# Designing a minibinder for a Bacillaceae cupin

The target is a cupin from Bacillaceae, or possibly one domain of it. Its binding site consists mostly of strands and loops, where aromatic and aliphatic side chains lie alongside charged ones.

Target sequence: MKFFRFEKEVGFPIKQFDSKEAHYIKVWRSKQENNVGFIQIDAGGVVGYHQATVQQLFIVVQGEGWVTGTDREKISIKSGEGVMWEEGEWHESGSENGMLAIVIESESIDPSLLQEK

Starting minibinder, 91 residues: NLRGYTLDELAEVVKENIEEVKNAKYVSFALAMDIGEAAVPIIDKAKAAGFDASKLEEQFKRPQTKKETLEFLYELLETAKKVAEYLRRNQ

The predicted pose of the binder on its target:
Amino acid sequence: MKFFRFEKEVGFPIKQFDSKEAHYIKVWRSKQENNVGFIQIDAGGVVGYHQATVQQLFIVVQGEGWVTGTDREKISIKSGEGVMWEEGEWHESGSENGMLAIVIESESIDPSLLQEK
Amino acid sequence: NLRGYTLDELAEVVKENIEEVKNAKYVSFALAMDIGEAAVPIIDKAKAAGFDASKLEEQFKRPQTKKETLEFLYELLETAKKVAEYLRRNQ
Repeated sequence: MKFFRFEKEVGFPIKQFDSKEAHYIKVWRSKQENNVGFIQIDAGGVVGYHQATVQQLFIVVQGEGWVTGTDREKISIKSGEGVMWEEGEWHESGSENGMLAIVIESESIDPSLLQEK
Repeated sequence: NLRGYTLDELAEVVKENIEEVKNAKYVSFALAMDIGEAAVPIIDKAKAAGFDASKLEEQFKRPQTKKETLEFLYELLETAKKVAEYLRRNQ
């Protein structure tokens, strides 16, 4: 049995996309199936506007914040909720008070397993 | 984990990033994060050594195509090599 850490202190800052106060923590990489990470967005932090190159599932596990699609219309999101962006969709995320999310990139995400809001 | 990597070790990671981008259909967010993991400490060490990294920092801020990502990685690799050589001469 081995124990691991997933807090921002073991991650690295996201500097792409004019991001600020956000860190990425690697969890999983697969050449064919899944890439998994945590994003820690600190208070006032943003993962800046960019395009999804593959289906992406963004799941809030702590805190709350906002997400956008291509139209940049901010939609509130909180712990226990998630959003899926389609391939080619532009998106952004941020939080006034802090948010921790799991990010899954995969061509094989099956939204029929998920409950719509 | 790239904490404590030397510039020479980071340069080897950048070479691996270059090959991964060449073989990828597109630059996913995950691949962009792997690139950033190596790029940030190289840029920081370059600035600490007195090198101008402003072009690299500007390229790094915006969304990039696969072609632009490769151009960035080649310049990043050259920067890591130049800074490493400079530091060896000045110790």

At the start, the binder's second helix sets Phe29 and Met33 against largely hydrophobic target residues, and Asp34 and Glu37 against a basic patch formed by target Lys26 and Arg29. Its third helix and the following loop run along target Lys15 to Asp18. Each variant mutates the working design, meaning the best binder so far. All structures and outcomes here are computed, and none has been measured.

1. Changing alanine 30 to leucine appears to impair predicted binding. In the second helix, Ala30 rests against target Arg29 and Asn35 while its backbone hydrogen-bonds to Arg29 and Glu105. The variant cannot be placed reliably on the target, suggesting too little room for leucine.

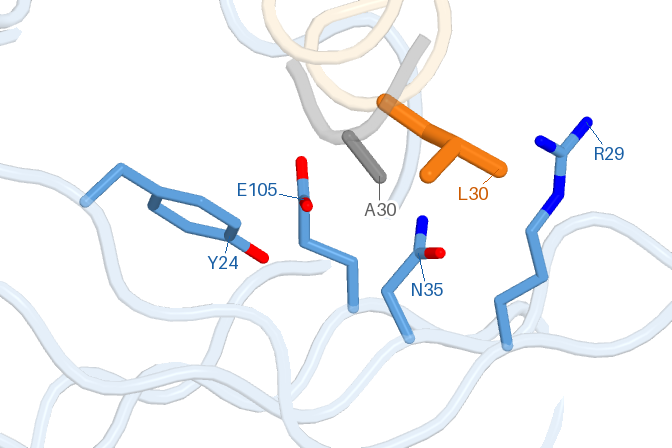
Alanine 30 to leucine near target Arg29, Asn35 and Glu105, with the old side chain gray, the new one orange and target residues blue. Dashes in these pictures mark polar contacts in a single prediction; the text counts only contacts that most of the models share.

2. The computed verdict on phenylalanine 29 to glycine is reduced binding. The ring normally nestles among target Phe17, Tyr24, Ile39, Val47 and His50. Glycine presumably leaves this pocket empty, and no convincing complex emerges.

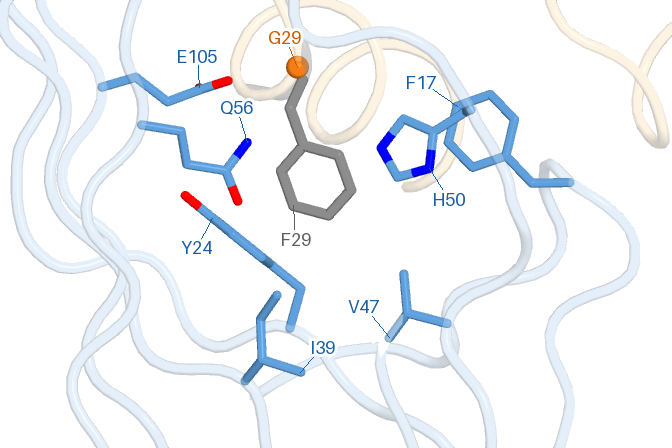
Phenylalanine 29 to glycine, with target Phe17, Tyr24, Ile39, Val47 and His50.

3. Compared with the working design, the variant changing phenylalanine 60 to leucine shows essentially no change in predicted affinity. Either side chain reaches from the third helix to target Lys15 and Gln16, so an aromatic ring seems unnecessary here. Phe60 stays.

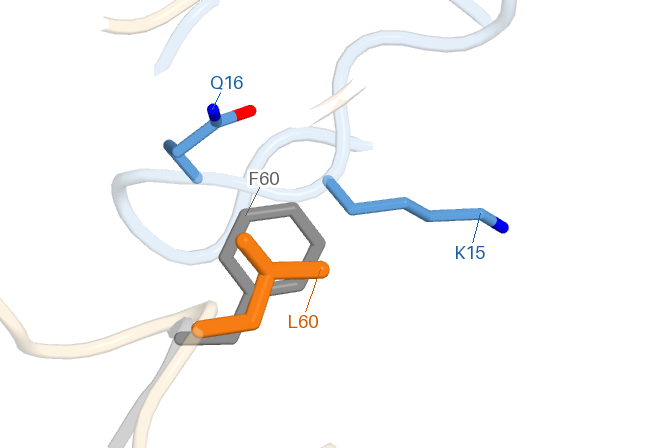
Phenylalanine 60 to leucine, with target Lys15 and Gln16.

4. Aspartate 34 to proline is tried, and modelled binding drops sharply. Asp34 forms salt bridges with target Lys26 and Arg29. Proline removes the charge and may also distort the second helix, and either effect could explain why no dependable binding mode is found.

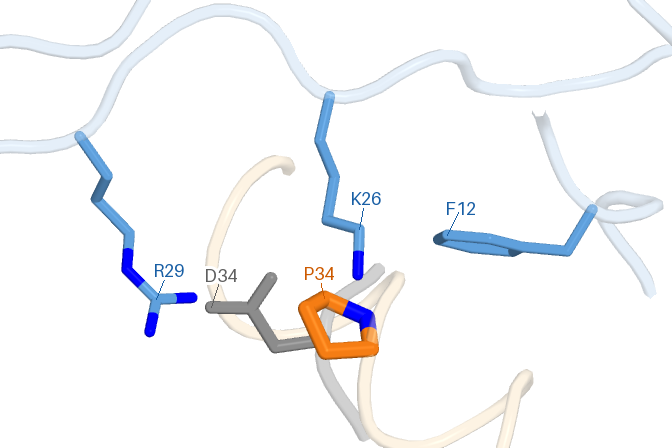
Aspartate 34 to proline, with target Lys26 and Arg29.

5. Glutamate 37 to isoleucine is likely a large setback for predicted binding. Glu37, also in the second helix, lies against target Phe12 and pairs with target Lys26. Isoleucine is hydrophobic enough for the ring but cannot form the salt bridge, a plausible reason why the variant's placement becomes uncertain.

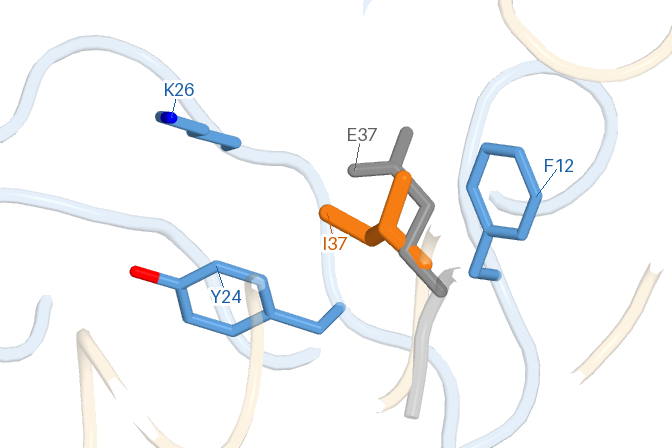
Glutamate 37 to isoleucine, with target Phe12 and Lys26.

6. If phenylalanine 60 to methionine goes ahead, the variant is expected to roughly match the working design. Methionine keeps the packing against target Lys15 and Gln16, and its backbone hydrogen-bonds to that of target Phe17. The added bond brings no clear benefit, and the mutation is set aside.

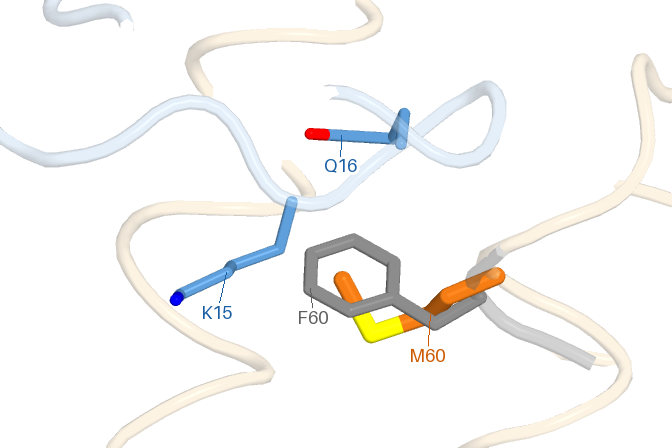
Phenylalanine 60 to methionine, with target Lys15 and Gln16.

7. Together, valine 27 to methionine and phenylalanine 29 to leucine appear to impair predicted binding severely. Val27, in a loop, only grazes target Thr53, whereas Phe29 occupies the hydrophobic pocket. Leucine may fill that pocket poorly, but the complex is too uncertain to interpret and neither mutation is tested alone.

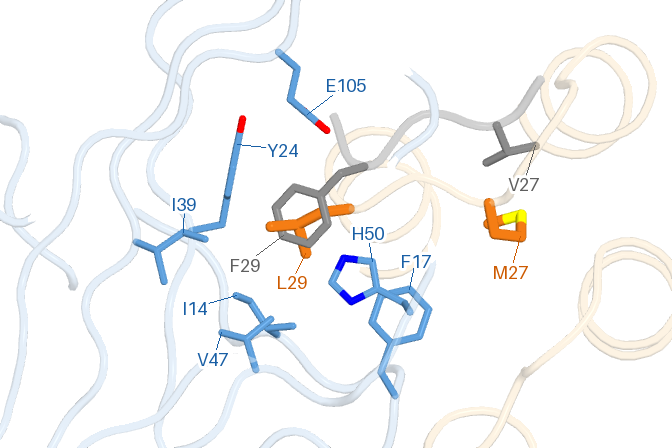
Phenylalanine 29 to leucine and valine 27 to methionine, with target Phe17, Tyr24, Ile39 and His50.

8. The verdict on arginine 3 to leucine is essentially unchanged predicted binding. This loop residue loses its hydrogen bond to the backbone of target Glu9, but binder Asn1 takes over the bond, perhaps compensating. The working design keeps Arg3.

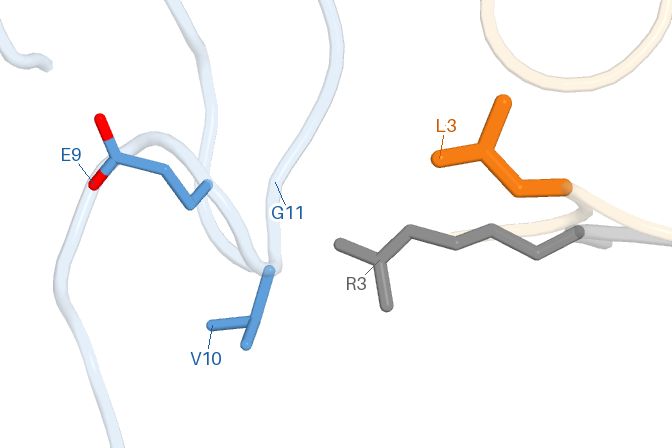
Arginine 3 to leucine, with target Glu9, Val10 and Gly11.

9. Against the working design, the variant changing glutamate 37 to arginine shows a loss of predicted affinity. Arginine still leans on target Phe12, but puts a positive charge beside target Lys26, and other contacts rearrange. Taken with the isoleucine result, this suggests that position 37 needs its negative charge.

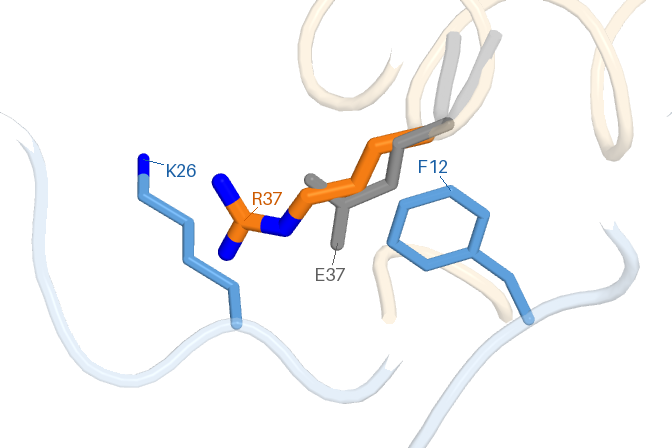
Glutamate 37 to arginine, with target Phe12 and Lys26.

10. Proline 63 to methionine is tried, and modelled binding rises. Pro63, in the loop after the third helix, contacts target Phe17, His50 and Trp90, while methionine merely brushes Gln16 and Phe17. However, binder Gln64 now meets target Phe17 and hydrogen-bonds to the backbone of target Tyr49, and binder Val40 reaches target Pro13. Removing the rigid proline may let the interface settle better, even though binder Tyr26 and Phe29 give up some contacts. Met63 is carried forward.

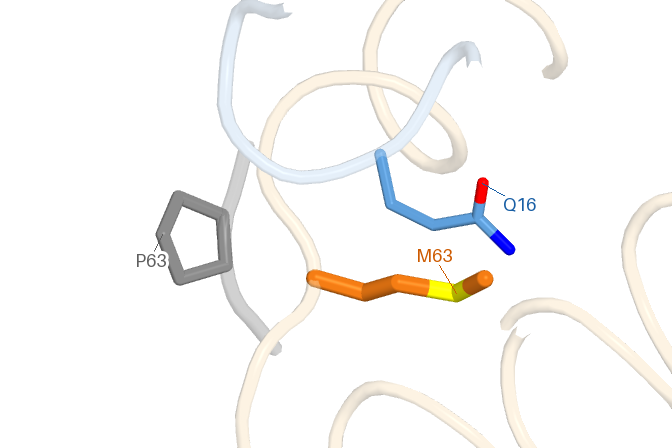
Proline 63 to methionine near target Gln16, with the old binder superimposed on the new pose.

11. Tyrosine 26 to serine is likely an improvement in predicted binding. In the working design this loop tyrosine has already lost its contacts with target Val54 and Glu107, and touches only Thr53. Serine does the same, so the contacts do not explain the gain. Ser26 is kept.

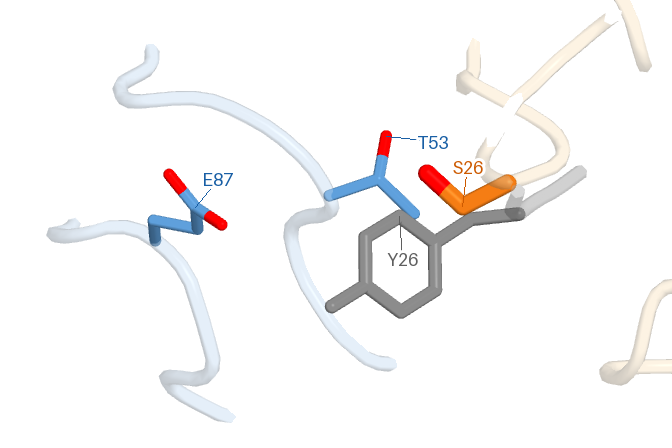
Tyrosine 26 to serine, with target Thr53 and Glu87.

12. If aspartate 34 to glutamate and glycine 36 to phenylalanine go ahead, the working design is expected to remain by far the better binder. Glu34 keeps the salt bridge to target Arg29 but loses that to Lys26. Where Gly36 hardly meets the target, Phe36 presses on its Phe12, Pro13 and Lys15. Binder Phe29 also loses target Ile39 and His50, so added bulk may displace the second helix, though either mutation could be responsible.

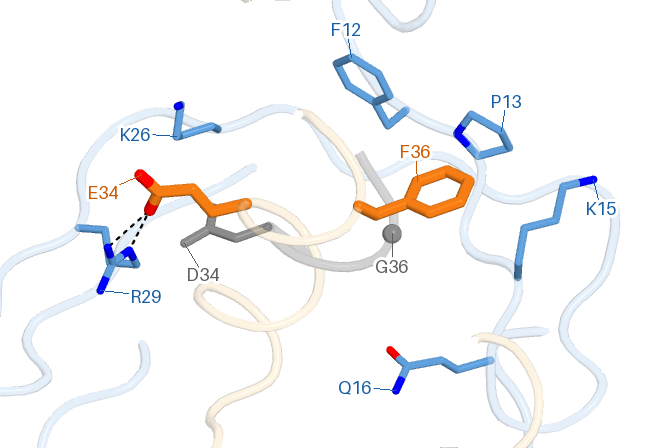
Glycine 36 to phenylalanine and aspartate 34 to glutamate, with target Phe12, Pro13, Lys15, Lys26 and Arg29.

13. Alanine 30 to glycine with lysine 81 to glutamine appears to improve predicted binding. Gly30 gives up packing against target Arg29 and Asn35 but keeps the backbone hydrogen bond to Glu105. Position 81, in the fourth helix, makes no lasting target contact before or after. Binder Asn1 gains packing and hydrogen bonds with target Val10, which may contribute, but neither mutation can be credited alone. Both enter the working design.

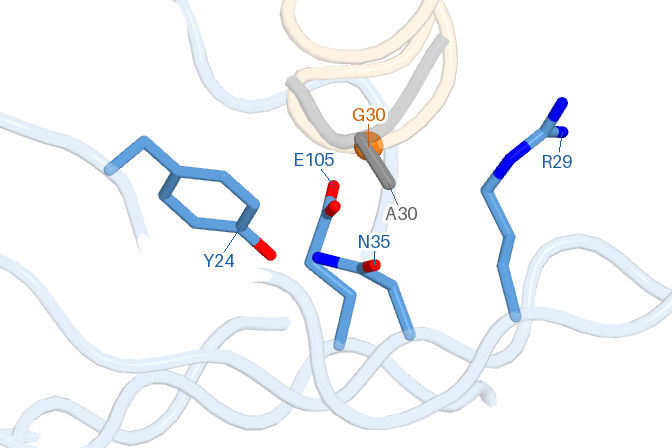
Alanine 30 to glycine, with target Arg29, Asn35 and Glu105.

14. The computed verdict on valine 40 to isoleucine with phenylalanine 60 to leucine is about the same binding. In the second helix, Ile40 adds target Phe12 and Lys15 to valine's contact with Pro13, while Leu60 keeps target Lys15 and Gln16. Binder Asn1 loses target Val10, possibly offsetting the extra packing. Neither mutation is kept.

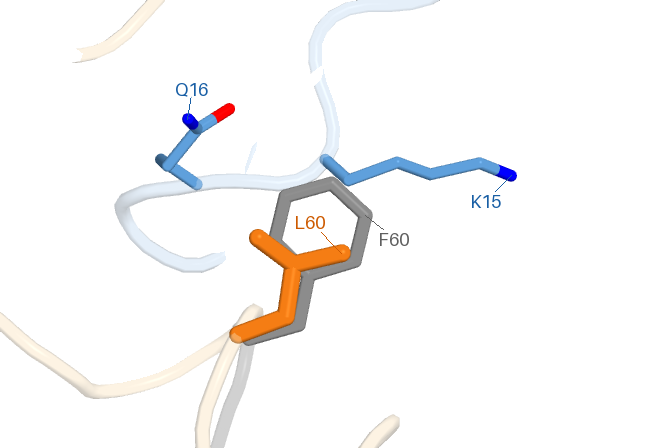
Phenylalanine 60 to leucine beside target Lys15 and Gln16.

15. Compared with the working design, the variant changing methionine 33 to tryptophan shows a large loss of predicted affinity. Met33 fits among target Phe12, Ile14 and Tyr24. Tryptophan loses Phe12, and binder Asn1 parts from target Val10. A broad, rigid ring probably suits this space less well than a flexible chain.

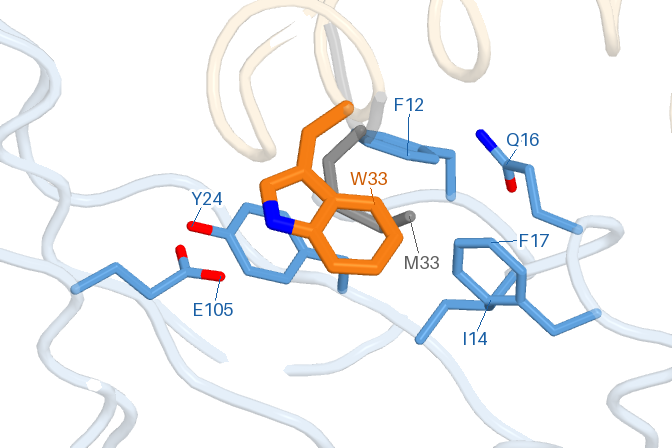
Methionine 33 to tryptophan, with target Phe12, Ile14 and Tyr24.

16. Valine 40 to isoleucine is tried alone, and modelled binding holds steady. The larger side chain again extends from target Pro13 to Phe12 and Lys15, and binder Arg62 gains a salt bridge with target Asp18. Binder Asn1 releases target Val10, so gains and losses may cancel. Val40 stays.

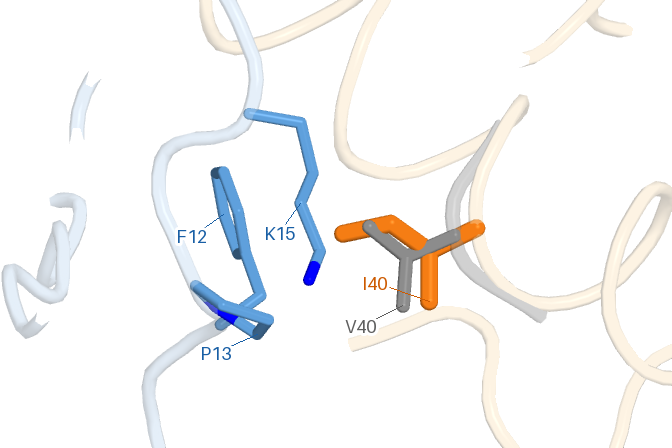
Valine 40 to isoleucine, with target Phe12, Pro13 and Lys15.

17. Phenylalanine 60 to leucine with leucine 87 to glutamate is likely a wash for predicted binding. Leu60 preserves the packing against target Lys15 and Gln16, and neither residue at position 87, in the fourth helix, steadily touches the target. Binder Lys61 gains a salt bridge with target Asp18, while binder Asn1 loses target Val10. The pair is set aside.

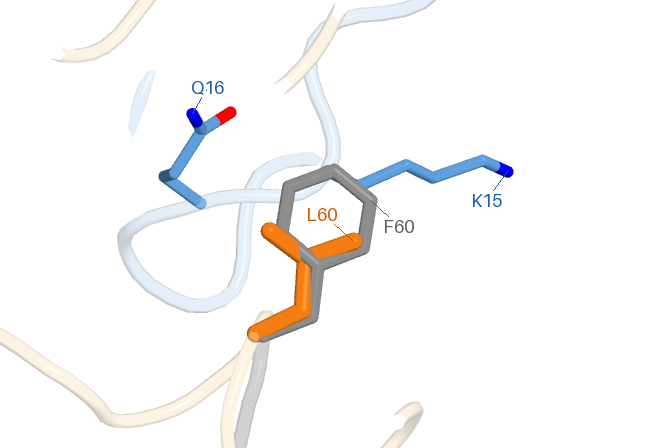
Phenylalanine 60 to leucine near target Lys15 and Gln16.

18. If glycine 36 to serine and methionine 63 to alanine go ahead, the working design is predicted to remain much the stronger binder. Ser36 turns glycine's glancing contact into packing against target Phe12 and a hydrogen bond to the Pro13 backbone. Ala63, like methionine, only skims target Gln16 and Phe17. Meanwhile binder Phe29 loses its backbone bond to target Glu105, and binder Gln64 loses target Trp90. A side chain at 36 may shift the helix, but the change at 63 could also matter.

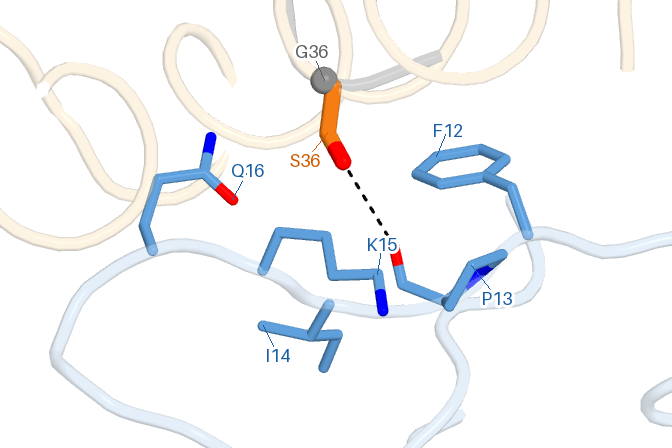
Glycine 36 to serine, with target Phe12, Pro13 and Gln16.

The best design overall is variant 13, which is predicted to bind far better than the start. It carries tyrosine 26 to serine, alanine 30 to glycine, proline 63 to methionine and lysine 81 to glutamine.

Final sequence: NLRGYTLDELAEVVKENIEEVKNAKSVSFGLAMDIGEAAVPIIDKAKAAGFDASKLEEQFKRMQTKKETLEFLYELLETAQKVAEYLRRNQ

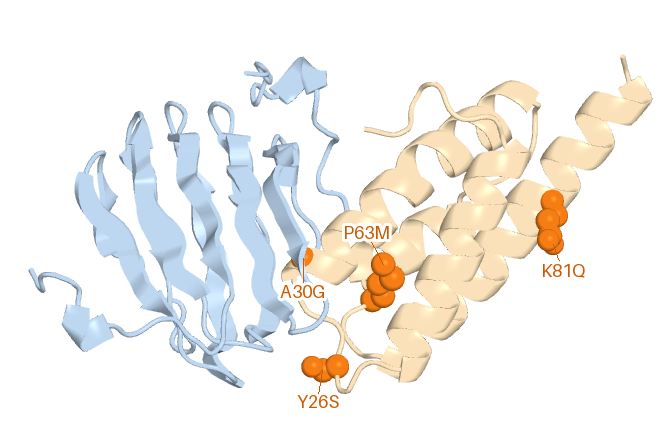
The final complex, with the target pale blue, the binder pale orange and side chains that differ from the start as orange spheres.

For this target, the predictions favor an interface carried by the binder's second helix. They prefer phenylalanine at 29 for the pocket around target Phe17, Tyr24 and Ile39, a very small residue at 30, and flexible methionine at 33. Aspartate at 34 and glutamate at 37 complement the basic patch of target Lys26 and Arg29. In the binder's loops, serine is favored over tyrosine at 26 and methionine over proline at 63, with Gln64 contacting the target's aromatic residues. Positions 40 and 60 tolerate the hydrophobic alternatives tried.

The predictions argue against shrinking binder position 29, enlarging 30 or 33, placing proline at 34 or removing the negative charge at 37. Glycine is the safer choice at 36, although its replacements appear only alongside other mutations. Extra contacts at one position are worth pursuing only if the rest of the modelled interface stays in place.